# Fitting a nanobody to a basic patch on ribosomal protein bL17

How does a binder grip a surface crowded with positive charge? This site on large ribosomal subunit protein bL17, from unclassified Elusimicrobiota, mixes flexible lysines and arginines with nonpolar side chains and an exposed strand edge. A partner must accommodate all of them while making up for the water it displaces.

Target sequence: MKNVKNRKIGRETQHRFSTLRSLSTALIENESIKTTLPKAKELVKYASKIITKAKKGGLANRRLVLRDIKSSLAISKLFGPLSERFKDRPGGYTRIYKLGRRVSDGSEMAIVKLVE

Starting nanobody (VHH): QVQLVESGGGPVEAGGSLRLSCAASGRTSSIVIMAWFRQAPGKEREFLSVLRWNDGRTSIADSVKGRFTMSRDPAKITVYLQMNGLKPEDTAVYYCAADDVDYDLDDVSADDFDDWGQGTQVTVSS

Backbone model:
């Protein structure tokens, strides 16, 4: 990834991170979320990092996760049942299911699910 | 970034066998799936097989089912394509691919892979 100088891409980049945080929260709460395929690919990478931090546990990791996930439900799931579910899995917590293109605008759509 | 190096291609007679290898290096801990594709002259790149790294599960294209088998060696971070009963129609450049995203293995395409090898030529003579 190239370094950002002078924040030339600020508005779009900040919007993308806000979107990724919202999608991650919904994915954790509902364990499934529908989005565009490009966003799904970004989401799985972003959410994987959050889940890995939550598995480590402790106050420091909780504070790191809280930078991105504000929902108390999502936090409770991350540090409780999801950490237990994924304790022996070194990664690969999600899977993408492609749905084809949306009729309205031709966007390629997908569902992201947490693996069982 | 993951680097992929294919080997084992070359000329072979119809009915013969080849085993292709693809060794991965670099950020290999990020690999979730690996796949084989091929591209014959004037044709689109064709999916052959995909393997999920963490459980070794594979899916293989109907066009080569029964003749081609994909496998892995976790210690060498390497996948293989065993090709039996080769036909002149199998003549192509064979590509290895890898990605850090998991998919339903029955629903992958070339666009789902970010990392590619340079390819190895397989030429099947009659």
């Amino acid at each position: 990834m190239k370094n950002v100088k002078n924040r030339k891409i600020g508005r779009e980049t900040q919007h993308r991170f806000s979107t990724l945080r919202s999608l991650s929260t919904a994915l954790i709460e509902n364990e499934s979320i529908k989005t565009t395929l490009p966003k799904a690919k970004e989401l799985v990478k972003y959410a994987s990092k959050i889940i890995t931090k939550a598995k480590k546990g402790g106050l420091a990791n909780r504070r790191l996760v809280l930078r991105d996930i504000k929902s108390s439900l999502a936090i409770s799931k991350l540090f409780g049942p999801l950490s237990e579910r994924f304790k022996d899995r070194p990664g690969g917590y999600t899977r993408i299911y492609k749905l084809g293109r949306r009729v309205s605008d031709g966007s390629e759509m997908a569902i992201v699910k947490l693996v069982e | 970034q993951v680097q992929l190096v294919e080997s084992g291609g070359g000329p072979v007679e119809a009915g013969g066998s080849l085993r292709l290898s693809c060794a991965a290096s670099g950020r290999t801990s990020s690999i979730v799936i690996m796949a084989w594709f091929r591209q014959a002259p004037g044709k689109e790149r064709e999916f052959l097989s995909v393997l999920r790294w963490n459980d070794g599960r594979t899916s293989i294209a109907d066009s080569v089912k029964g003749r081609f088998t994909m496998s892995r060696d976790p210690a060498k971070i390497t996948v293989y394509l065993q090709m039996n009963g080769l036909k002149p129609e199998d003549t192509a450049v064979y590509y290895c691919a890898a990605d850090d995203v998991d998919y339903d293995l029955d629903d992958v395409s070339a666009d789902d892979f970010d990392d590619w090898g340079q390819g190895t030529q397989v030429t099947v003579s009659s």

Every structure here is predicted, and every verdict on binding is computed from those structures rather than measured. Numbering runs sequentially along each chain, not by an antibody scheme.

The target offers a helix bearing Lys41, Val44 and Lys45, a loop from Arg89 to Gly92, and a strand from Thr94 to Lys98. The nanobody initially engages it mainly through CDR3. All mutations are in the binder, and each mutant is compared with the parent sequence, the best design at that point.

## 1. D100S + D112G

Does D100S + D112G damage the interface?

Prediction: Yes, binding likely suffers greatly. In the parent sequence, CDR3 residues Asp100 and Asp112 form salt bridges with target Lys45 and Lys98, respectively. Serine and glycine carry no charge, and the mutant has no reliable docking position. Lost charge pairing is a plausible cause, though neither mutation is tested alone.

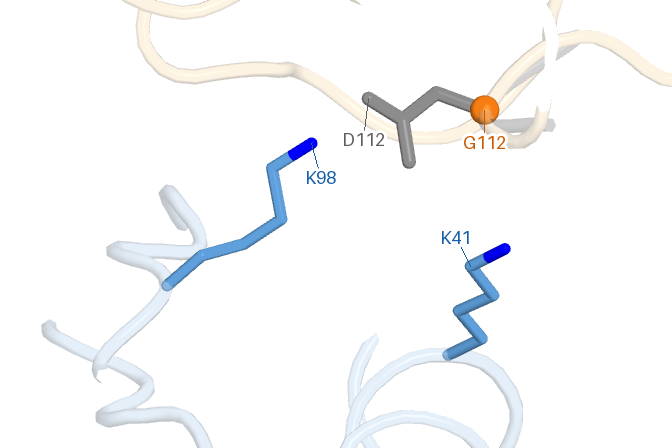
D112G overlaid on the parent pose, with the old residue in gray, the new in orange, and target Lys41 and Lys98 in blue. The close-ups each come from a single predicted structure, whose polar contacts are dashed; some don't hold up in repeat predictions, and the text doesn't count them.

## 2. Y103W + D112R

Does Y103W + D112R confer improved recognition of the target?

Prediction: No, recognition worsens sharply. Binder Tyr103 originally rests against target Ile96. Tryptophan needs more room there, while arginine at 112 would face target Lys98 with a like charge. Either could explain why no convincing complex emerges.

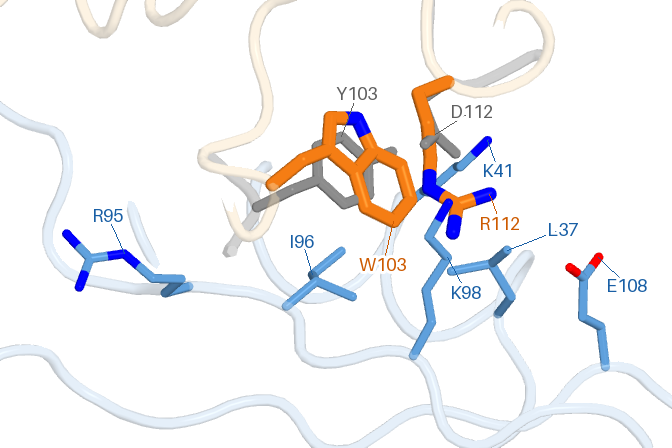
Y103W + D112R overlaid on the parent pose, near target Lys41, Arg95, Ile96 and Lys98.

## 3. S109D + D114Y

Does S109D + D114Y improve or worsen binding?

Prediction: It worsens it. In CDR3, Asp109 turns serine's glancing contact with target Lys98 into a salt bridge, while Tyr114 loses aspartate's light touch on target Lys45. Removing an acid near the helix may cost more than the new bridge provides, but the contacts do not settle this.

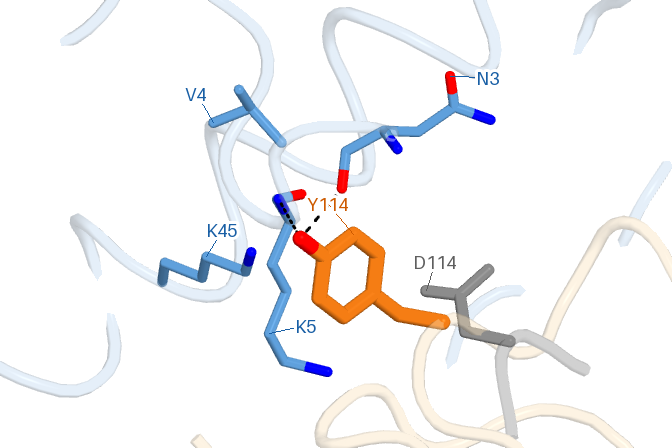
D114Y with target Asn3, Val4, Lys5 and Lys45.

## 4. D102Y + Y103D

Would D102Y + Y103D harm the interface?

Prediction: Yes, binding likely suffers severely. Binder Asp102 lies against target Arg95, pairs with its charge, and makes a backbone hydrogen bond to target Ile96. Swapping it with its neighbor preserves net charge, yet leaves no dependable pose. This suggests that the placement of the acid and the ring matters.

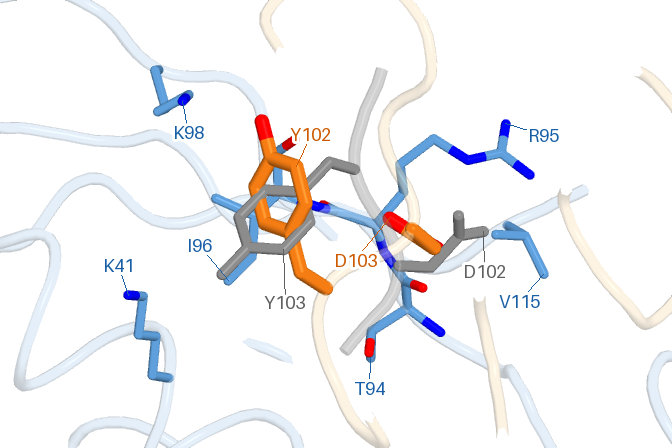
D102Y + Y103D overlaid on the parent pose, beside target Thr94, Arg95 and Ile96.

## 5. Y103F + D112Y

Is the target better recognized with Y103F + D112Y?

Prediction: No, recognition is far worse. Phenylalanine keeps the ring that meets target Ile96 but drops its hydroxyl, and tyrosine at 112 cannot form the salt bridge to target Lys98. The binder's placement becomes uncertain. Every mutant so far that replaces Asp112 fares badly, although always with a second mutation present.

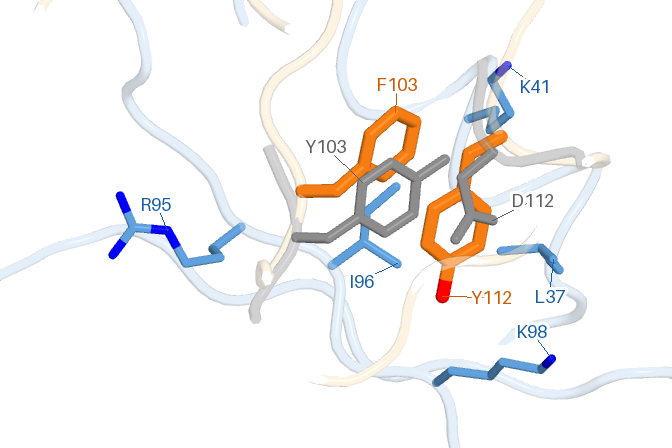
Y103F + D112Y with target Lys41, Arg95, Ile96 and Lys98.

## 6. Y103I

Can you tell me whether Y103I improves or worsens binding?

Prediction: It worsens it. Where tyrosine sits firmly against target Ile96, isoleucine only grazes that residue and target Arg95. Being nonpolar is apparently not enough, and the shorter, branched side chain probably lacks the ring's reach.

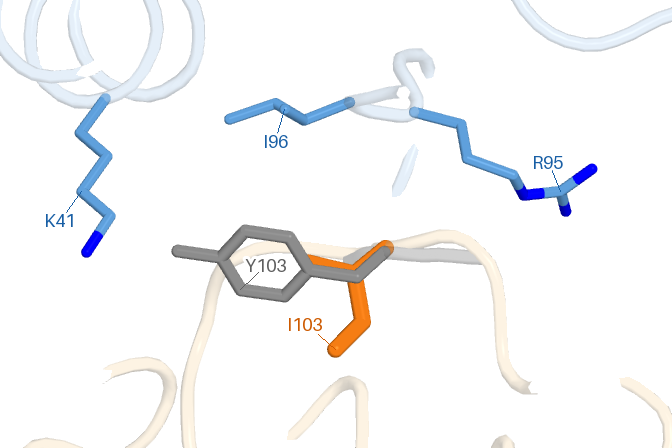
Y103I beside target Lys41, Arg95 and Ile96.

## 7. N54F + D114E

Does N54F + D114E damage the interface?

Prediction: No, it likely benefits binding. In CDR2, Asn54 only brushes target Arg89, whereas Phe54 lies against Arg89 and Pro90. In CDR3, the longer Glu114 turns a faint contact with target Lys45 into a salt bridge, and binder Asp112 gains a bridge to target Lys41.

Nonpolar contact with the loop and better charge pairing with the helix may both contribute. Both mutations enter the parent sequence.

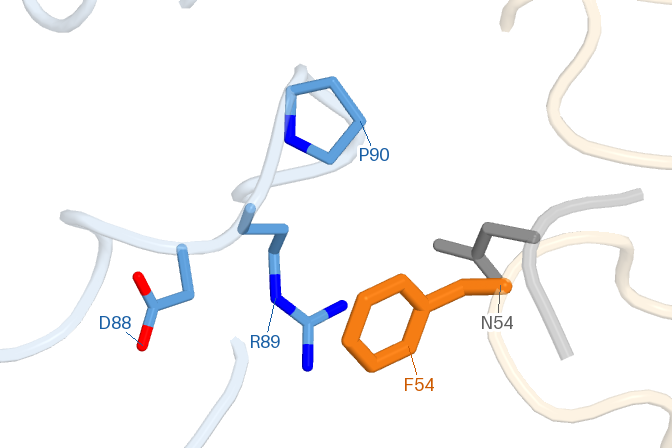
N54F beside target Asp88, Arg89 and Pro90.

## 8. V32L

Does V32L confer improved recognition?

Prediction: Yes, recognition improves. Val32 in CDR1 scarcely reaches target Gly92, but leucine settles against it. Glycine leaves its backbone exposed, and the extra carbon plausibly closes a gap there.

Elsewhere, binder Arg52 now presses against target Arg95. Binder Asp111 loses its backbone hydrogen bond to target Lys41, and Glu114 its bridge to target Lys45, so those contacts appear dispensable. Leu32 is carried forward.

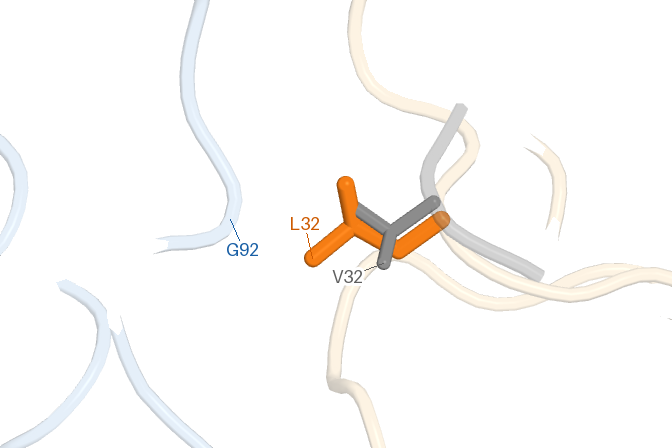
V32L beside target Gly92.

## 9. F54L + D104N

Does F54L + D104N strengthen or weaken binding?

Prediction: It strengthens it. Leu54 covers target Arg89 and Pro90 as phenylalanine does. Asn104 in CDR3 retains aspartate's backbone hydrogen bond with target Ile96 and its contact with target Tyr97, neither of which requires a charge. These unchanged contacts do not explain the gain. Both mutations join the parent sequence.

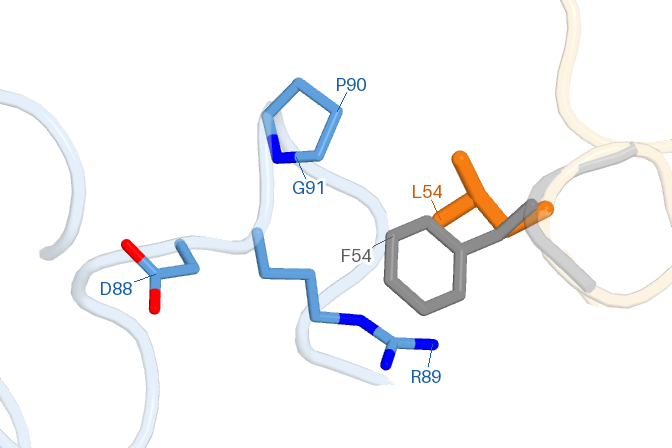
F54L with target Asp88, Arg89, Pro90 and Gly91.

## 10. D102I + Y103F

Would D102I + Y103F impair the interface?

Prediction: Yes, binding likely suffers heavily. Isoleucine cannot replace Asp102's salt bridge to target Arg95. Binder Tyr103, by now nestled against target Lys41, Ile96 and Lys98, also loses its hydroxyl. No trustworthy pose results, and either loss could contribute.

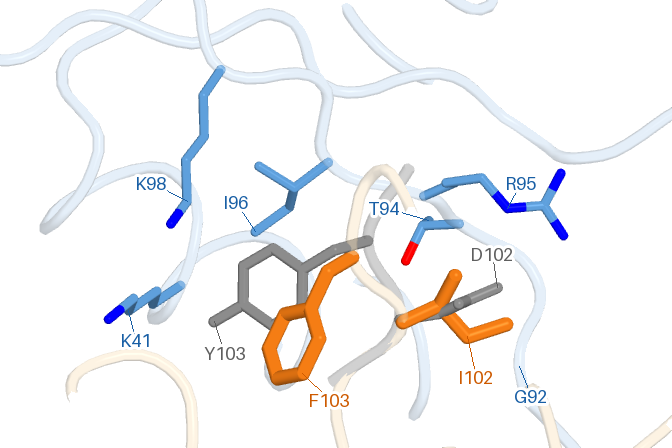
D102I + Y103F overlaid on the parent pose, near target Lys41, Arg95, Ile96 and Lys98.

## 11. L32G

Does L32G help the binder recognize its target?

Prediction: No, recognition worsens greatly. Without a side chain, position 32 loses its hold on target Gly92. Binder Leu54 also loses contact with target Pro90, and Asp100 its bridge to target Lys45. Leucine outperforms both valine and glycine, which suggests that its reach helps seat the other binding loops.

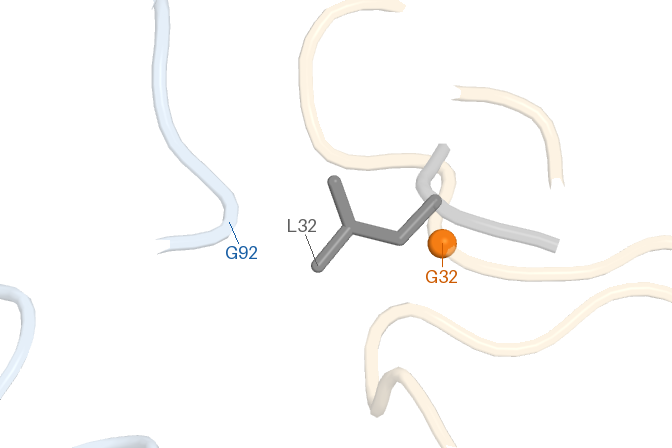
L32G beside target Gly92.

## 12. D102V

Is binding better or worse with D102V?

Prediction: Much worse. Valine is close to aspartate in size but cannot pair with target Arg95, and the mutant finds no reliable pose. Its backbone could in principle still bond to target Ile96, so this single mutation points to the carboxylate as the important feature.

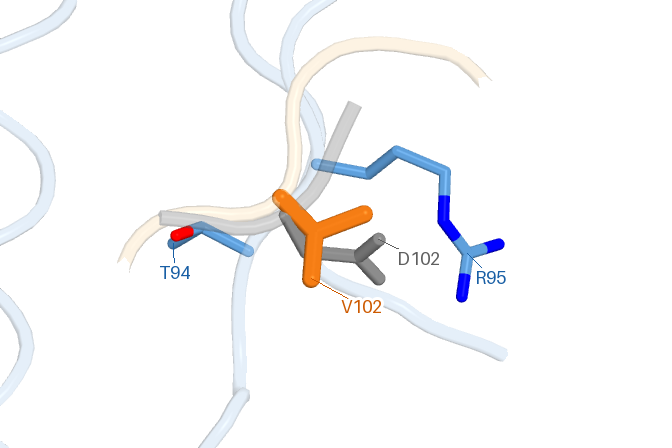
D102V overlaid on the parent pose, beside target Thr94 and Arg95.

## 13. D100Y + N104G

Does D100Y + N104G harm the interface?

Prediction: Yes, binding likely suffers badly. Tyrosine removes the charge that pairs with target Lys45. Glycine removes the side chain next to target Tyr97 and may loosen the backbone that bonds to target Ile96. The modelled complex is too uncertain to separate these effects.

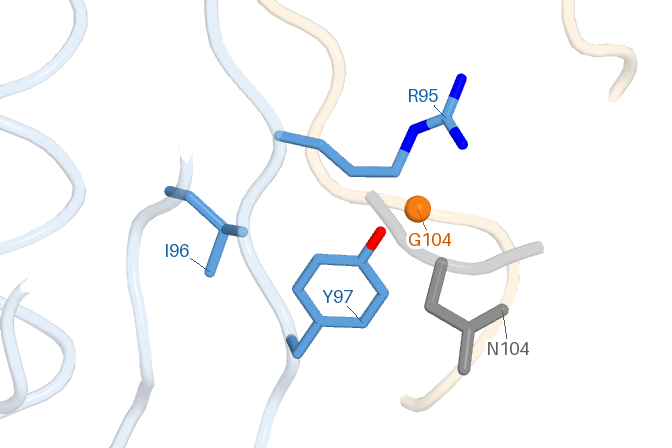
N104G with target Arg95, Ile96 and Tyr97.

## 14. L32N + D112E

Does recognition improve with L32N + D112E?

Prediction: No, it declines steeply, with no well-defined pose. Polar asparagine replaces the leucine resting on target Gly92. Glutamate keeps Asp112's charge, but its length may misalign the bridges to target Lys41 and Lys98. Since position 32 is sensitive on its own, glutamate is not necessarily at fault.

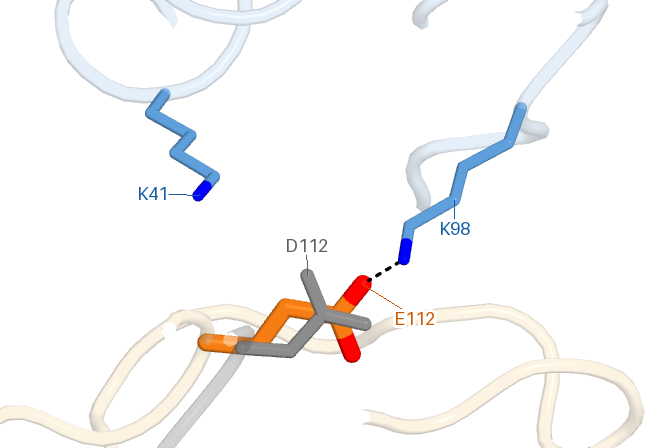
D112E with target Lys41 and Lys98.

## 15. V101S

Can you tell me whether V101S helps or hinders binding?

Prediction: It hinders it. Val101 in CDR3 fits against target Val44 and Ile96, a nonpolar patch between helix and strand. Serine merely skims these residues and target Lys41 and Lys45. Binder Asp111 regains its backbone hydrogen bond to Lys41, apparently too little to offset the lost hydrophobic contact.

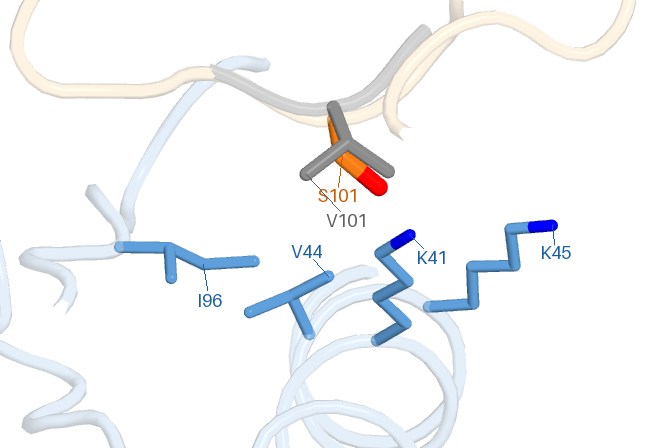
V101S among target Lys41, Val44, Lys45 and Ile96.

## 16. R52E + Y103G

Would R52E + Y103G damage the interface?

Prediction: Yes, binding likely suffers greatly. Arg52 in CDR2 lies against target Arg95 despite their like charges. Glutamate would remove that repulsion but might sacrifice the contact, while glycine at 103 deletes the ring touching target Lys41, Ile96 and Lys98. No credible pose remains, and the effect of R52E alone is unknown.

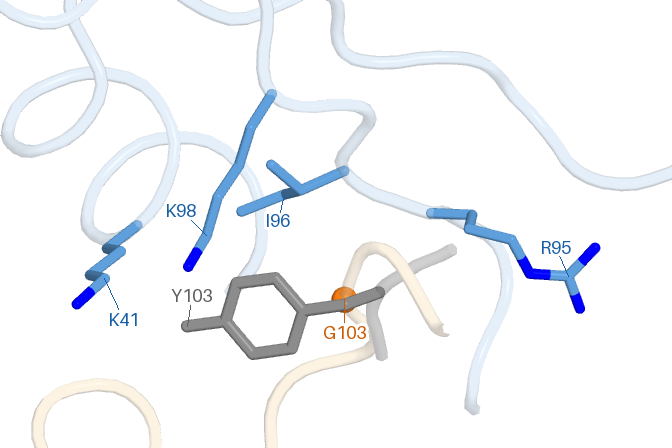
Y103G overlaid on the parent pose, near target Lys41, Arg95, Ile96 and Lys98.

## What does this target want from a binder?

The best design overall is mutant 9, which carries V32L + N54L + D104N + D114E relative to the start. It is predicted to bind far better than the starting nanobody, with a confidently modelled interface.

Final sequence: QVQLVESGGGPVEAGGSLRLSCAASGRTSSILIMAWFRQAPGKEREFLSVLRWLDGRTSIADSVKGRFTMSRDPAKITVYLQMNGLKPEDTAVYYCAADDVDYNLDDVSADDFEDWGQGTQVTVSS

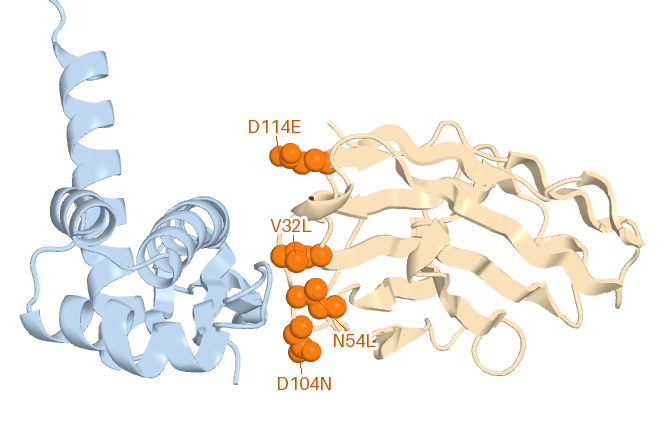
The final complex, with the target pale blue, the binder pale orange and side chains that differ from the start as orange spheres.

The predictions favor well-placed acids in CDR3: Asp102 against target Arg95, Asp100 against Lys45, and Asp112 between Lys41 and Lys98. The case is clearest for Asp102, the only one mutated alone. Along the target strand, the models favor backbone hydrogen bonds from binder positions 102 and 104 to Ile96, with neutral asparagine suitable at 104.

They also favor side chains large enough to make close nonpolar contact. Binder Val101 covers target Val44 and Ile96, the Tyr103 ring meets Ile96 and nearby lysines, and Leu32 and Leu54 rest on the target loop at Gly92 and Arg89–Pro90.

The predictions argue against shrinking positions 32, 101 or 103, against removing or relocating the paired acids, and against assuming that an extra salt bridge means a better design.